Researcher: The target is a DUF167 family protein from an unclassified Devosia, and the binder is a nanobody of 121 residues.

Target sequence: MPTSFEPTLPWRIDAAGLTLLVRVLPNAGRTALDEIMVLGDGRAALKLRVAAIPDKNKANDAVIAVLAQAMGISRSALRITSGATARLKTLHIAGDGPVLAARLAAALPASRDKTSH

Starting nanobody: QVQLVESGGGLVQAGGSLRLSCAASGFDFLNYGIAWYRQAPGKEREWVAAIYGGVGLTRYADSVKGRFTISRDNAKNTVYLQMNSLKPEDTAVYYCNVRENGFDPKREEYWGQGTQVTVSA

Co-folded model of the target and the binder:
């Protein structure tokens, strides 16, 4: 039973951009970025809602599309680097790492609940 | 290489305020989070607040929301915890924690020595 929140983020900045871990929730009624969650092994993942289960060939396209739209970047900047057939997926997002991280942070629902503008 | 030095603890009456400091250096702030934890005698260590480097995102435990504020002074490599409206239940040793972001289960993590906060009724 966890008694504390992990202080880590689900992404890591590198020279080529940003690596992001997502946990996909299919059949969620709507497509959206949800909150950061802590996995059983202590890793952090961004929970990502997908409104419908596309076939396996379409699921990854949906993940990329929702992230690209939320961040205001081109779909071509994103690729899945592991977990293509799993609910836990790792993506690399090409670009300026700090800028990409700021865009992700601004897109999180939790940041909209604080007195931020 | 990584250095964490806490200060600012002490004895204060209920309703009072304290500001804790954590001087933190020797790591890449872009890929680390800095947090405060606390542990009262006989209880498990619990998370209090965090600030994530590079993006300025802050998060708080429900028990301290609206009373505590975490902030960072980049020029001094120091993270602060401003604690207002203190209650006897806030009595604990407060620890600074630095943890690497990412996906590796064995990510780097560092703890300070702790600073005692005692809130008298």
């Amino acid at each position: 039973m966890p008694t504390s929140f992990e202080p880590t983020l689900p992404w890591r900045i590198d020279a080529a951009g940003l690596t992001l871990l997502v946990r996909v929730l299919p059949n969620a009624g709507r497509t959206a970025l949800d909150e950061i969650m802590v996995l059983g092994d202590g890793r952090a993942a961004l929970k990502l809602r997908v409104a419908a289960i596309p076939d396996k060939n379409k699921a990854n396209d949906a993940v990329i599309a929702v992230l690209a739209q939320a961040m205001g970047i081109s779909r071509s900047a994103l690729r899945i680097t592991s977990g293509a057939t799993a609910r836990l997926k790792t993506l690399h997002i090409a670009g300026d790492g700090p800028v990409l991280a700021a865009r992700l942070a601004a897109a999180l629902p939790a940041s909209r609940d604080k007195t931020s503008h | 290489q990584v250095q964490l030095v806490e200060s600012g603890g002490g004895l204060v009456q209920a309703g009072g305020s304290l500001r804790l400091s954590c001087a933190a250096s020797g790591f890449d702030f872009l890929n680390y989070g800095i947090a405060w934890y606390r542990q009262a005698p006989g209880k498990e260590r619990e998370w209090v607040a965090a600030i994530y480097g590079g993006v300025g995102l802050t998060r708080y435990a429900d028990s301290v929301k609206g009373r505590f504020t975490i902030s960072r002074d980049n020029a001094k490599n120091t993270v602060y915890l401003q604690m207002n409206s203190l209650k006897p239940e806030d009595t604990a040793v407060y620890y600074c924690n630095v943890r690497e972001n990412g996906f590796d289960p064995k990510r780097e993590e560092y703890w300070g020595q702790g600073t005692q906060v005692t809130v008298s009724a």

Where on the target does it sit?

Modeller: The site combines a loop near the target's N terminus, including Glu6 to Leu9, strand residues such as Trp11, Arg12, Ile13 and Arg43, and a helix face spanning Pro98 to Ala105. All three of the nanobody's CDR loops reach it. Numbering runs sequentially along each chain, without an antibody scheme. The structures and binding effects all come from computation, not measurement.

Researcher: Each round starts from the best design so far. Evaluate L57Y with E100P: better binder, worse binder, or equivalent?

Modeller: About equivalent in the prediction, so the starting design stays. In CDR2, Tyr57 rests against target Leu9, which leucine only grazed. In CDR3, proline gives up Glu100's packing and salt bridge with target Arg12. A gain may offset a loss, but the pair cannot establish that.

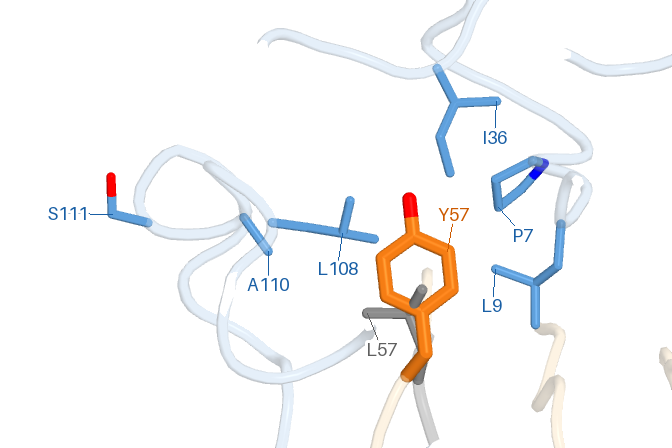
L57Y, with the old side chain in gray, the new in orange, and target residues including Leu9, Leu108 and Ser111 in blue. These views use one predicted model apiece and draw its polar contacts as dashes; the discussion ignores those that don't recur across predictions.

Researcher: Does G102E disrupt the binder's association with the target?

Modeller: Yes, predicted association is disrupted, and the mutation is dropped. Gly102 in CDR3 hydrogen-bonds to target Leu9, backbone to backbone. The glutamate variant has no reliable pose, so it is only an inference that a long, charged side chain fits poorly where the main chains meet.

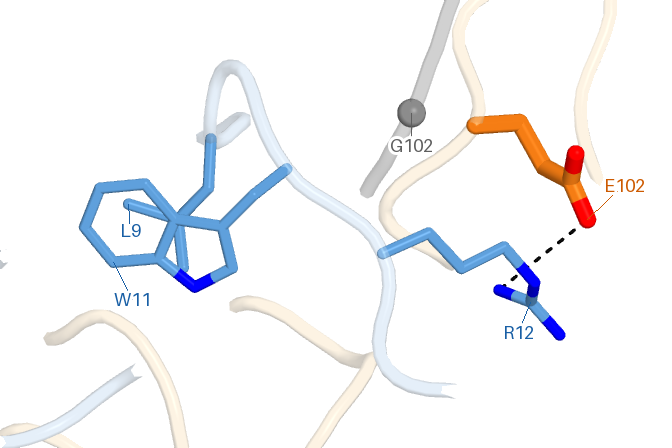
G102E beside target Leu9, Trp11 and Arg12.

Researcher: Should I expect L30F with G102T to leave binding intact, or change it?

Modeller: Expect a change for the worse, so neither is kept. Phe30 in CDR1 makes fuller contact than leucine with target Ile13 and Pro98, and binder Leu57 reaches target Ala105. However, Thr102 loses the backbone bond to target Leu9, which may outweigh the added packing.

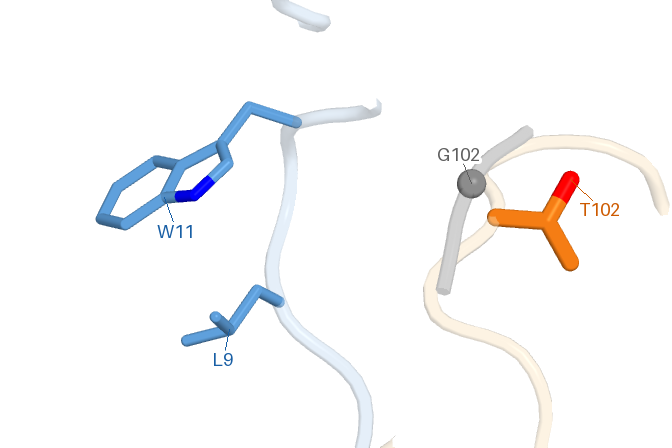
G102T beside target Leu9 and Trp11.

Researcher: Does V55Y with G102V render the binder less effective?

Modeller: No, it is predicted to be about equally effective, and the starting design stays. Val55 in CDR2 lies against the target's helix at Ala101, Ala102 and Ala105. Tyrosine leaves Ala105 but reaches target Leu9 and Trp11, hydrogen-bonding to the latter. That may compensate for Val102, which loses the backbone bond and makes no lasting contact.

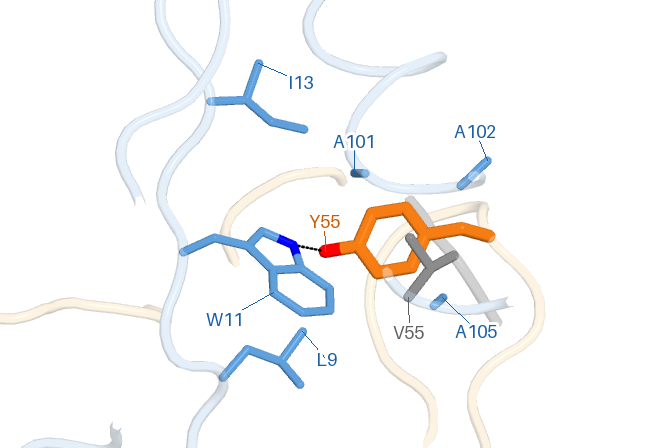
V55Y among target Leu9, Trp11, Ala101, Ala102 and Ala105.

Researcher: Is binding preserved, improved, or reduced following R99A?

Modeller: Reduced, by prediction, so arginine stays. Arg99 in CDR3 forms a salt bridge with target Glu6. Alanine offers that carboxylate no polar partner, a plausible cause, although the variant cannot be placed with confidence.

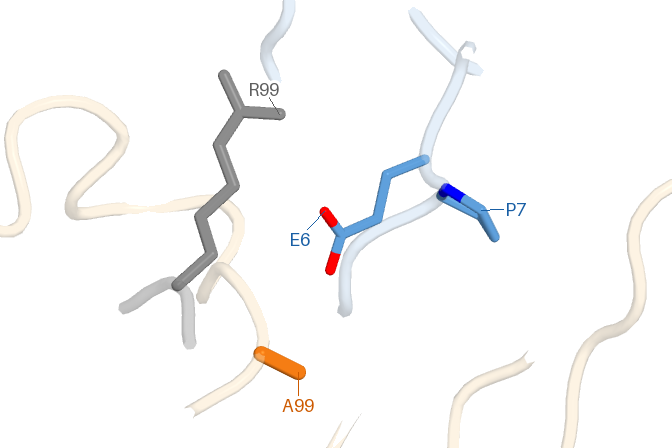
R99A near target Glu6 and Pro7.

Researcher: How would N31G with T58W change the binder's engagement with the target?

Modeller: The pair weakens modelled engagement and is discarded. Asn31 in CDR1 nestles against target Arg12 and Ile13 and hydrogen-bonds to the Ile13 backbone, while Thr58 in CDR2 has no persistent contact. Glycine removes a contacting side chain and tryptophan adds bulk, but no dependable pose emerges, and either could be responsible.

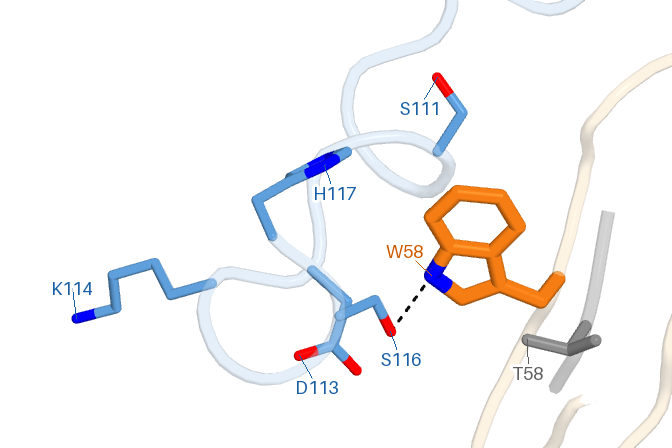
T58W with target Ser111, Asp113, Lys114, Ser116 and His117.

Researcher: Evaluate T58V alone: better, worse, or equivalent?

Modeller: Roughly equivalent as computed, and it is not carried forward. Valine replaces threonine's hydroxyl with a methyl, and neither residue holds on to the target. Binder Gly102 gains a backbone hydrogen bond to target Thr8, without evident benefit.

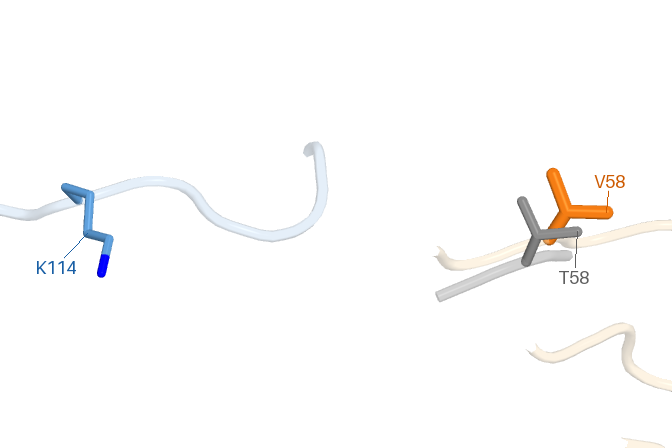
T58V with target Lys114.

Researcher: Does R99N disrupt association?

Modeller: No, predicted association is essentially unaffected, and the starting design stays. Asn99 only brushes target Glu6, so the salt bridge is not indispensable. Meanwhile binder Ala50 settles against target Pro7, and the Gly102 backbone bonds to target Thr8. Those gains, or asparagine's polarity, may explain why it fares better than alanine.

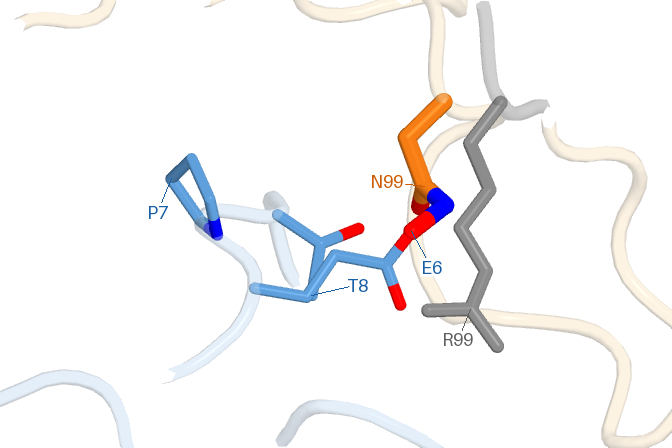
R99N near target Glu6, Pro7 and Thr8.

Researcher: Should I expect Y52S to leave binding intact, or change it?

Modeller: Expect a large change for the worse, so it is rejected. Tyr52 in CDR2 lies across target Pro7, Thr8 and Leu9. With serine there is no trustworthy pose. The likely reason is that so small a side chain cannot cover this stretch of loop as an aromatic ring does.

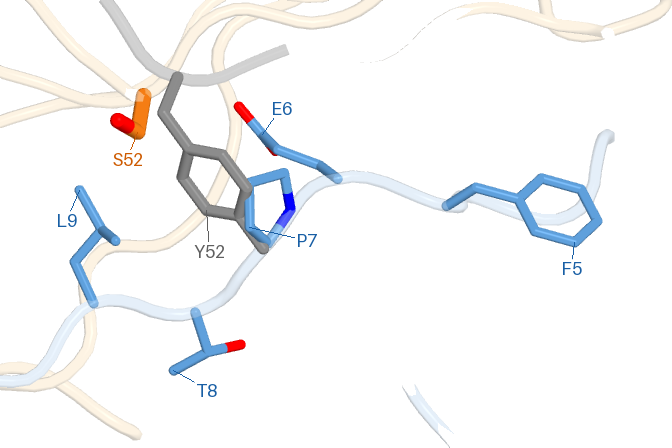
Y52S beside the target loop from Phe5 to Leu9.

Researcher: Does N31I with T58R render the binder less effective?

Modeller: Yes, less effective in the prediction, and both are dropped. Isoleucine is near asparagine in size, but its side chain cannot hydrogen-bond to the backbone of target Ile13. Arginine adds charge at a position that had no steady contact. I suspect the lost amide, but the pose is uncertain and this round does not separate the mutations.

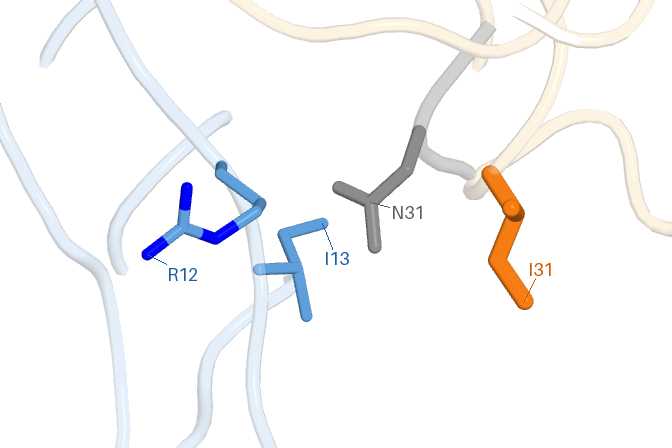
N31I beside target Arg12 and Ile13.

Researcher: Is binding preserved, improved, or reduced following N101D?

Modeller: Computed binding is reduced, so CDR3 keeps Asn101. Aspartate still touches target Leu9 but loses the hydrogen bond to its backbone, plausibly because an amide can donate a hydrogen bond and a carboxylate cannot. Binder Glu100 also stops packing against target Arg12, while binder Leu57 gains contact with target Ala105.

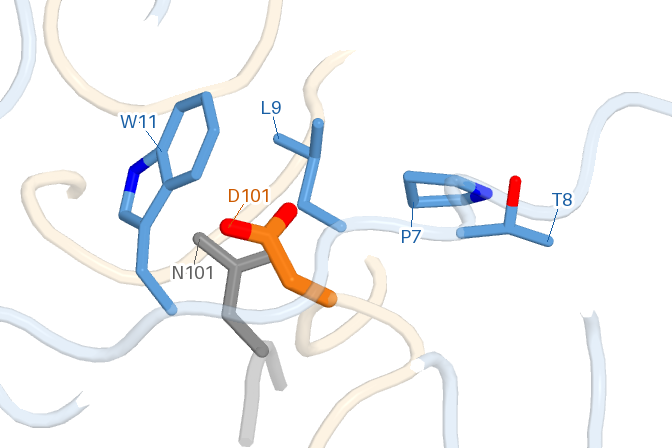
N101D with target Pro7, Thr8, Leu9 and Trp11.

Researcher: How would R99L change engagement?

Modeller: It weakens predicted engagement and is set aside. Leucine reaches target Glu6, but puts hydrocarbon against an acidic residue in place of the salt bridge. Taken with alanine and asparagine, this suggests that polarity matters more here than simply filling space.

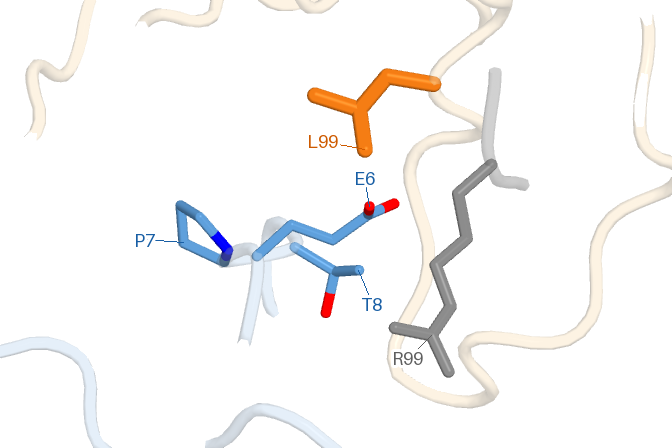
R99L near target Glu6, Pro7 and Thr8.

Researcher: Evaluate Y52N with E100D: better, worse, or equivalent?

Modeller: A far worse binder by prediction, so the starting design stays. Asparagine removes the ring that covered target Pro7 to Leu9, and aspartate shortens the side chain that paired with target Arg12. No reliable pose shows what replaces them. The resemblance to Y52S points toward the missing ring, though E100D may contribute.

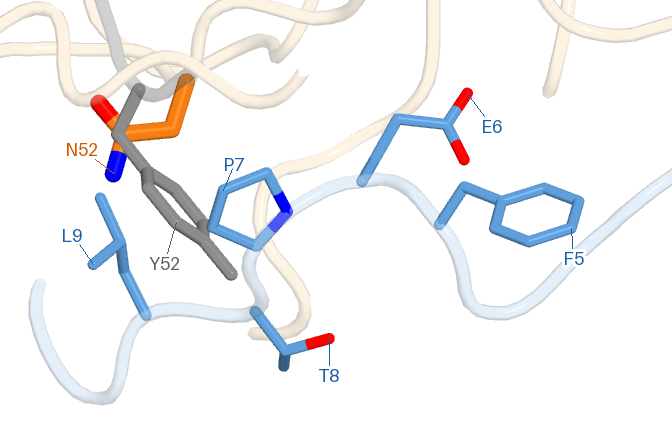
Y52N beside target residues Phe5 to Leu9.

Researcher: Does Y52F with D104S disrupt association?

Modeller: No, predicted association is promoted, and this becomes the best design so far. Phe52 keeps the contacts with target Pro7, Thr8 and Leu9, so the tyrosine hydroxyl appears dispensable. Ser104 in CDR3 only skims target Arg43, as aspartate did. The binder's Gly102 backbone gains a bond to target Thr8, while Glu100 loses packing against target Arg12. Neither mutation can be credited alone.

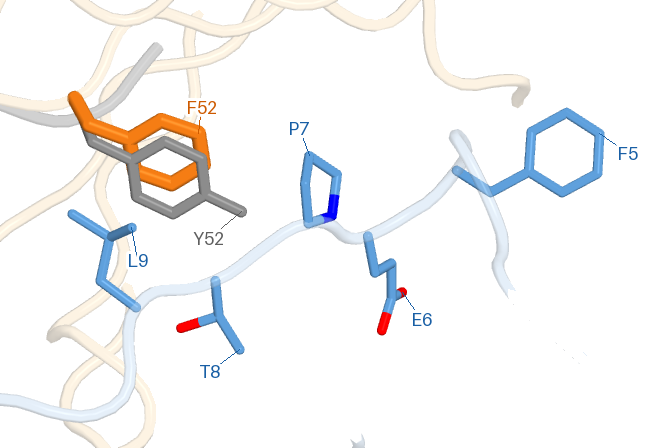
Y52F beside target residues Phe5 to Leu9.

Researcher: On that design, should I expect G33A with G53L to leave binding intact, or change it?

Modeller: Expect a change for the better, and both are carried forward. Neither position 33 in CDR1 nor 53 in CDR2 touches the target consistently, before or after. Elsewhere, binder Asn101 loses a hydrogen bond to the backbone of target Trp11, and binder Phe103 loses contact with target Leu20. The contacts do not explain the gain. Replacing glycines might stiffen the loops, but that is conjecture.

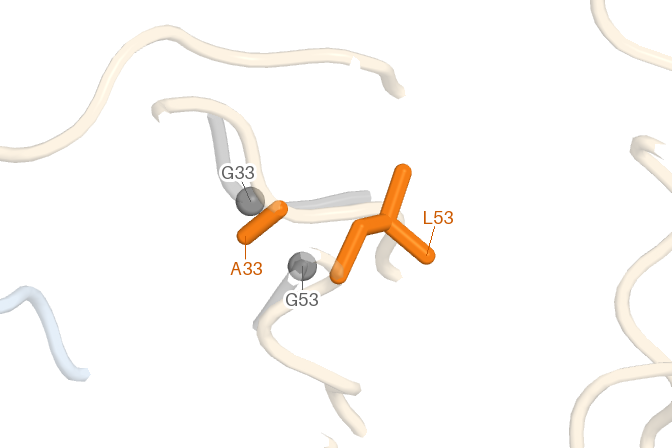
G33A and G53L, with no target residue close enough to be drawn.

Researcher: Does N31L render the binder less effective?

Modeller: Yes, far less effective as modelled, so Asn31 stays. The leucine variant has no convincing pose. This round isolates position 31, and it suggests that hydrophobic bulk beside target Arg12 and Ile13 cannot substitute for asparagine's fit and its hydrogen bond to the Ile13 backbone. The glycine and isoleucine rounds agree with that reading.

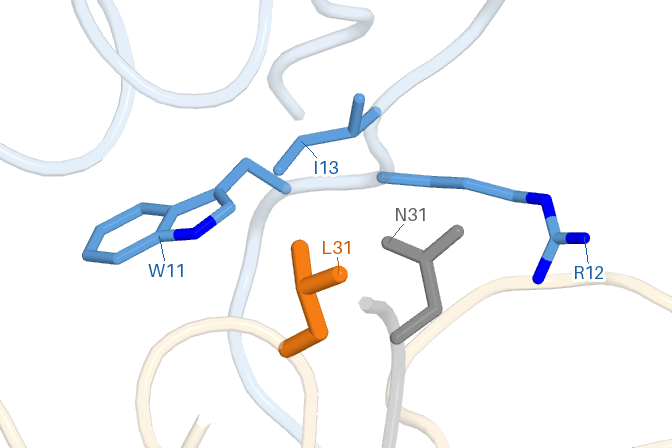
N31L beside target Trp11, Arg12 and Ile13.

Researcher: Is binding preserved, improved, or reduced following A50N?

Modeller: Improved in the prediction, and it joins the best design so far. Ala50 in CDR2 hardly reached target Pro7. Asparagine fits against target Glu6 and Pro7, hydrogen-bonding to Glu6 and to the Pro7 backbone. Framework Trp47 picks up contact with target Ser4, while binder Arg99 loses packing against Glu6. The amide probably helps by satisfying polar groups that a methyl cannot.

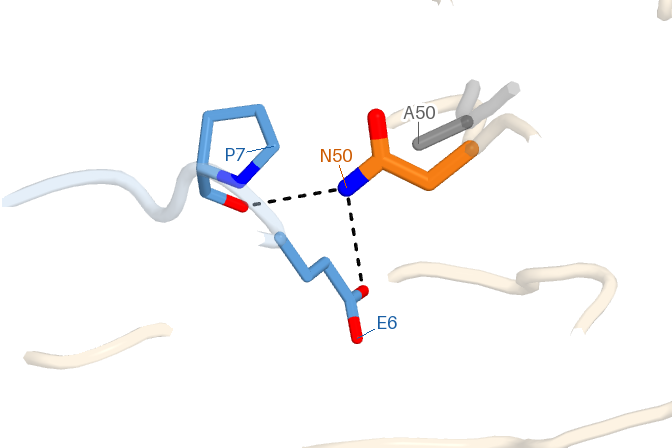
A50N beside target Glu6 and Pro7.

Researcher: How would R59S with R99D change engagement?

Modeller: The pair weakens computed engagement and is not kept. In CDR2, Ser59 touches target Pro7 as arginine did. Asp99, however, puts a negative charge near target Glu6. Binder Asn50 loses its hydrogen bonds to Glu6 and Pro7, and Trp47 leaves target Ser4. Binder Ala35 now meets Glu6 and Arg107 bonds to the backbone of target Gly42, apparently without making up the loss. Charge repulsion is the likeliest cause, although R99D is not isolated.

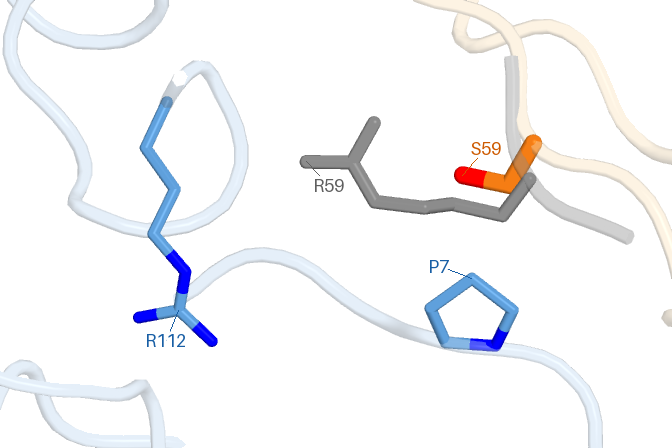
R59S with target Pro7 and Arg112.

Researcher: Which design is best overall?

Modeller: The one carrying G33A, A50N, Y52F, G53L and D104S. It is predicted to bind far better than the starting nanobody, and its interface is modelled with confidence.

Final sequence: QVQLVESGGGLVQAGGSLRLSCAASGFDFLNYAIAWYRQAPGKEREWVANIFLGVGLTRYADSVKGRFTISRDNAKNTVYLQMNSLKPEDTAVYYCNVRENGFSPKREEYWGQGTQVTVSA

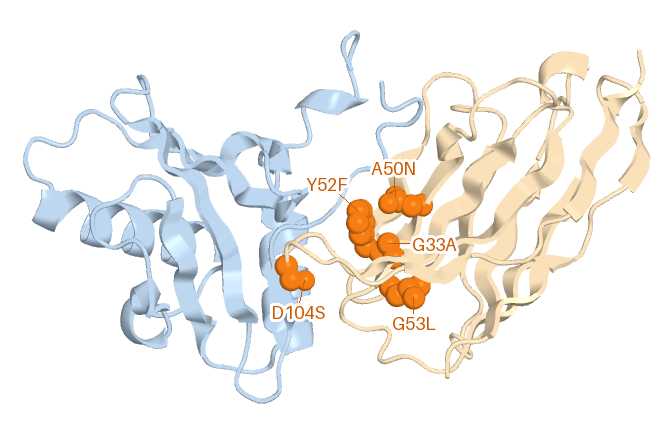
The whole final complex, with the target in pale blue, the binder in pale orange, and side chains that differ from the start as orange spheres.

Researcher: What does this target want from a binder?

Modeller: The predictions favor polar partners for its exposed backbone and Glu6, with an aromatic ring over its Pro7 to Leu9 loop. On the binder, that means asparagine at 31, 50 and 101, phenylalanine or tyrosine at 52, and arginine at 99, where asparagine is tolerated. Glycine suits 102, whose backbone bonds to target Thr8, Leu9 and Ala44 in the final model.

Around these, binder Tyr37 hydrogen-bonds to target Glu6, Trp47 lies along target Ser4 to Pro7, Phe103 covers target Trp11, Glu100 pairs with target Arg12, and Val55 and Leu57 meet the target's helix. Ala33 and Leu53 are favored as a pair despite lacking steady contacts.

The predictions argue against small polar residues at 52, hydrophobic replacements at 31 or 99, and acidic side chains at 101, 102 and probably 99. Added packing is unlikely to bring a net gain if it comes with the loss of a hydrogen bond to the target's backbone.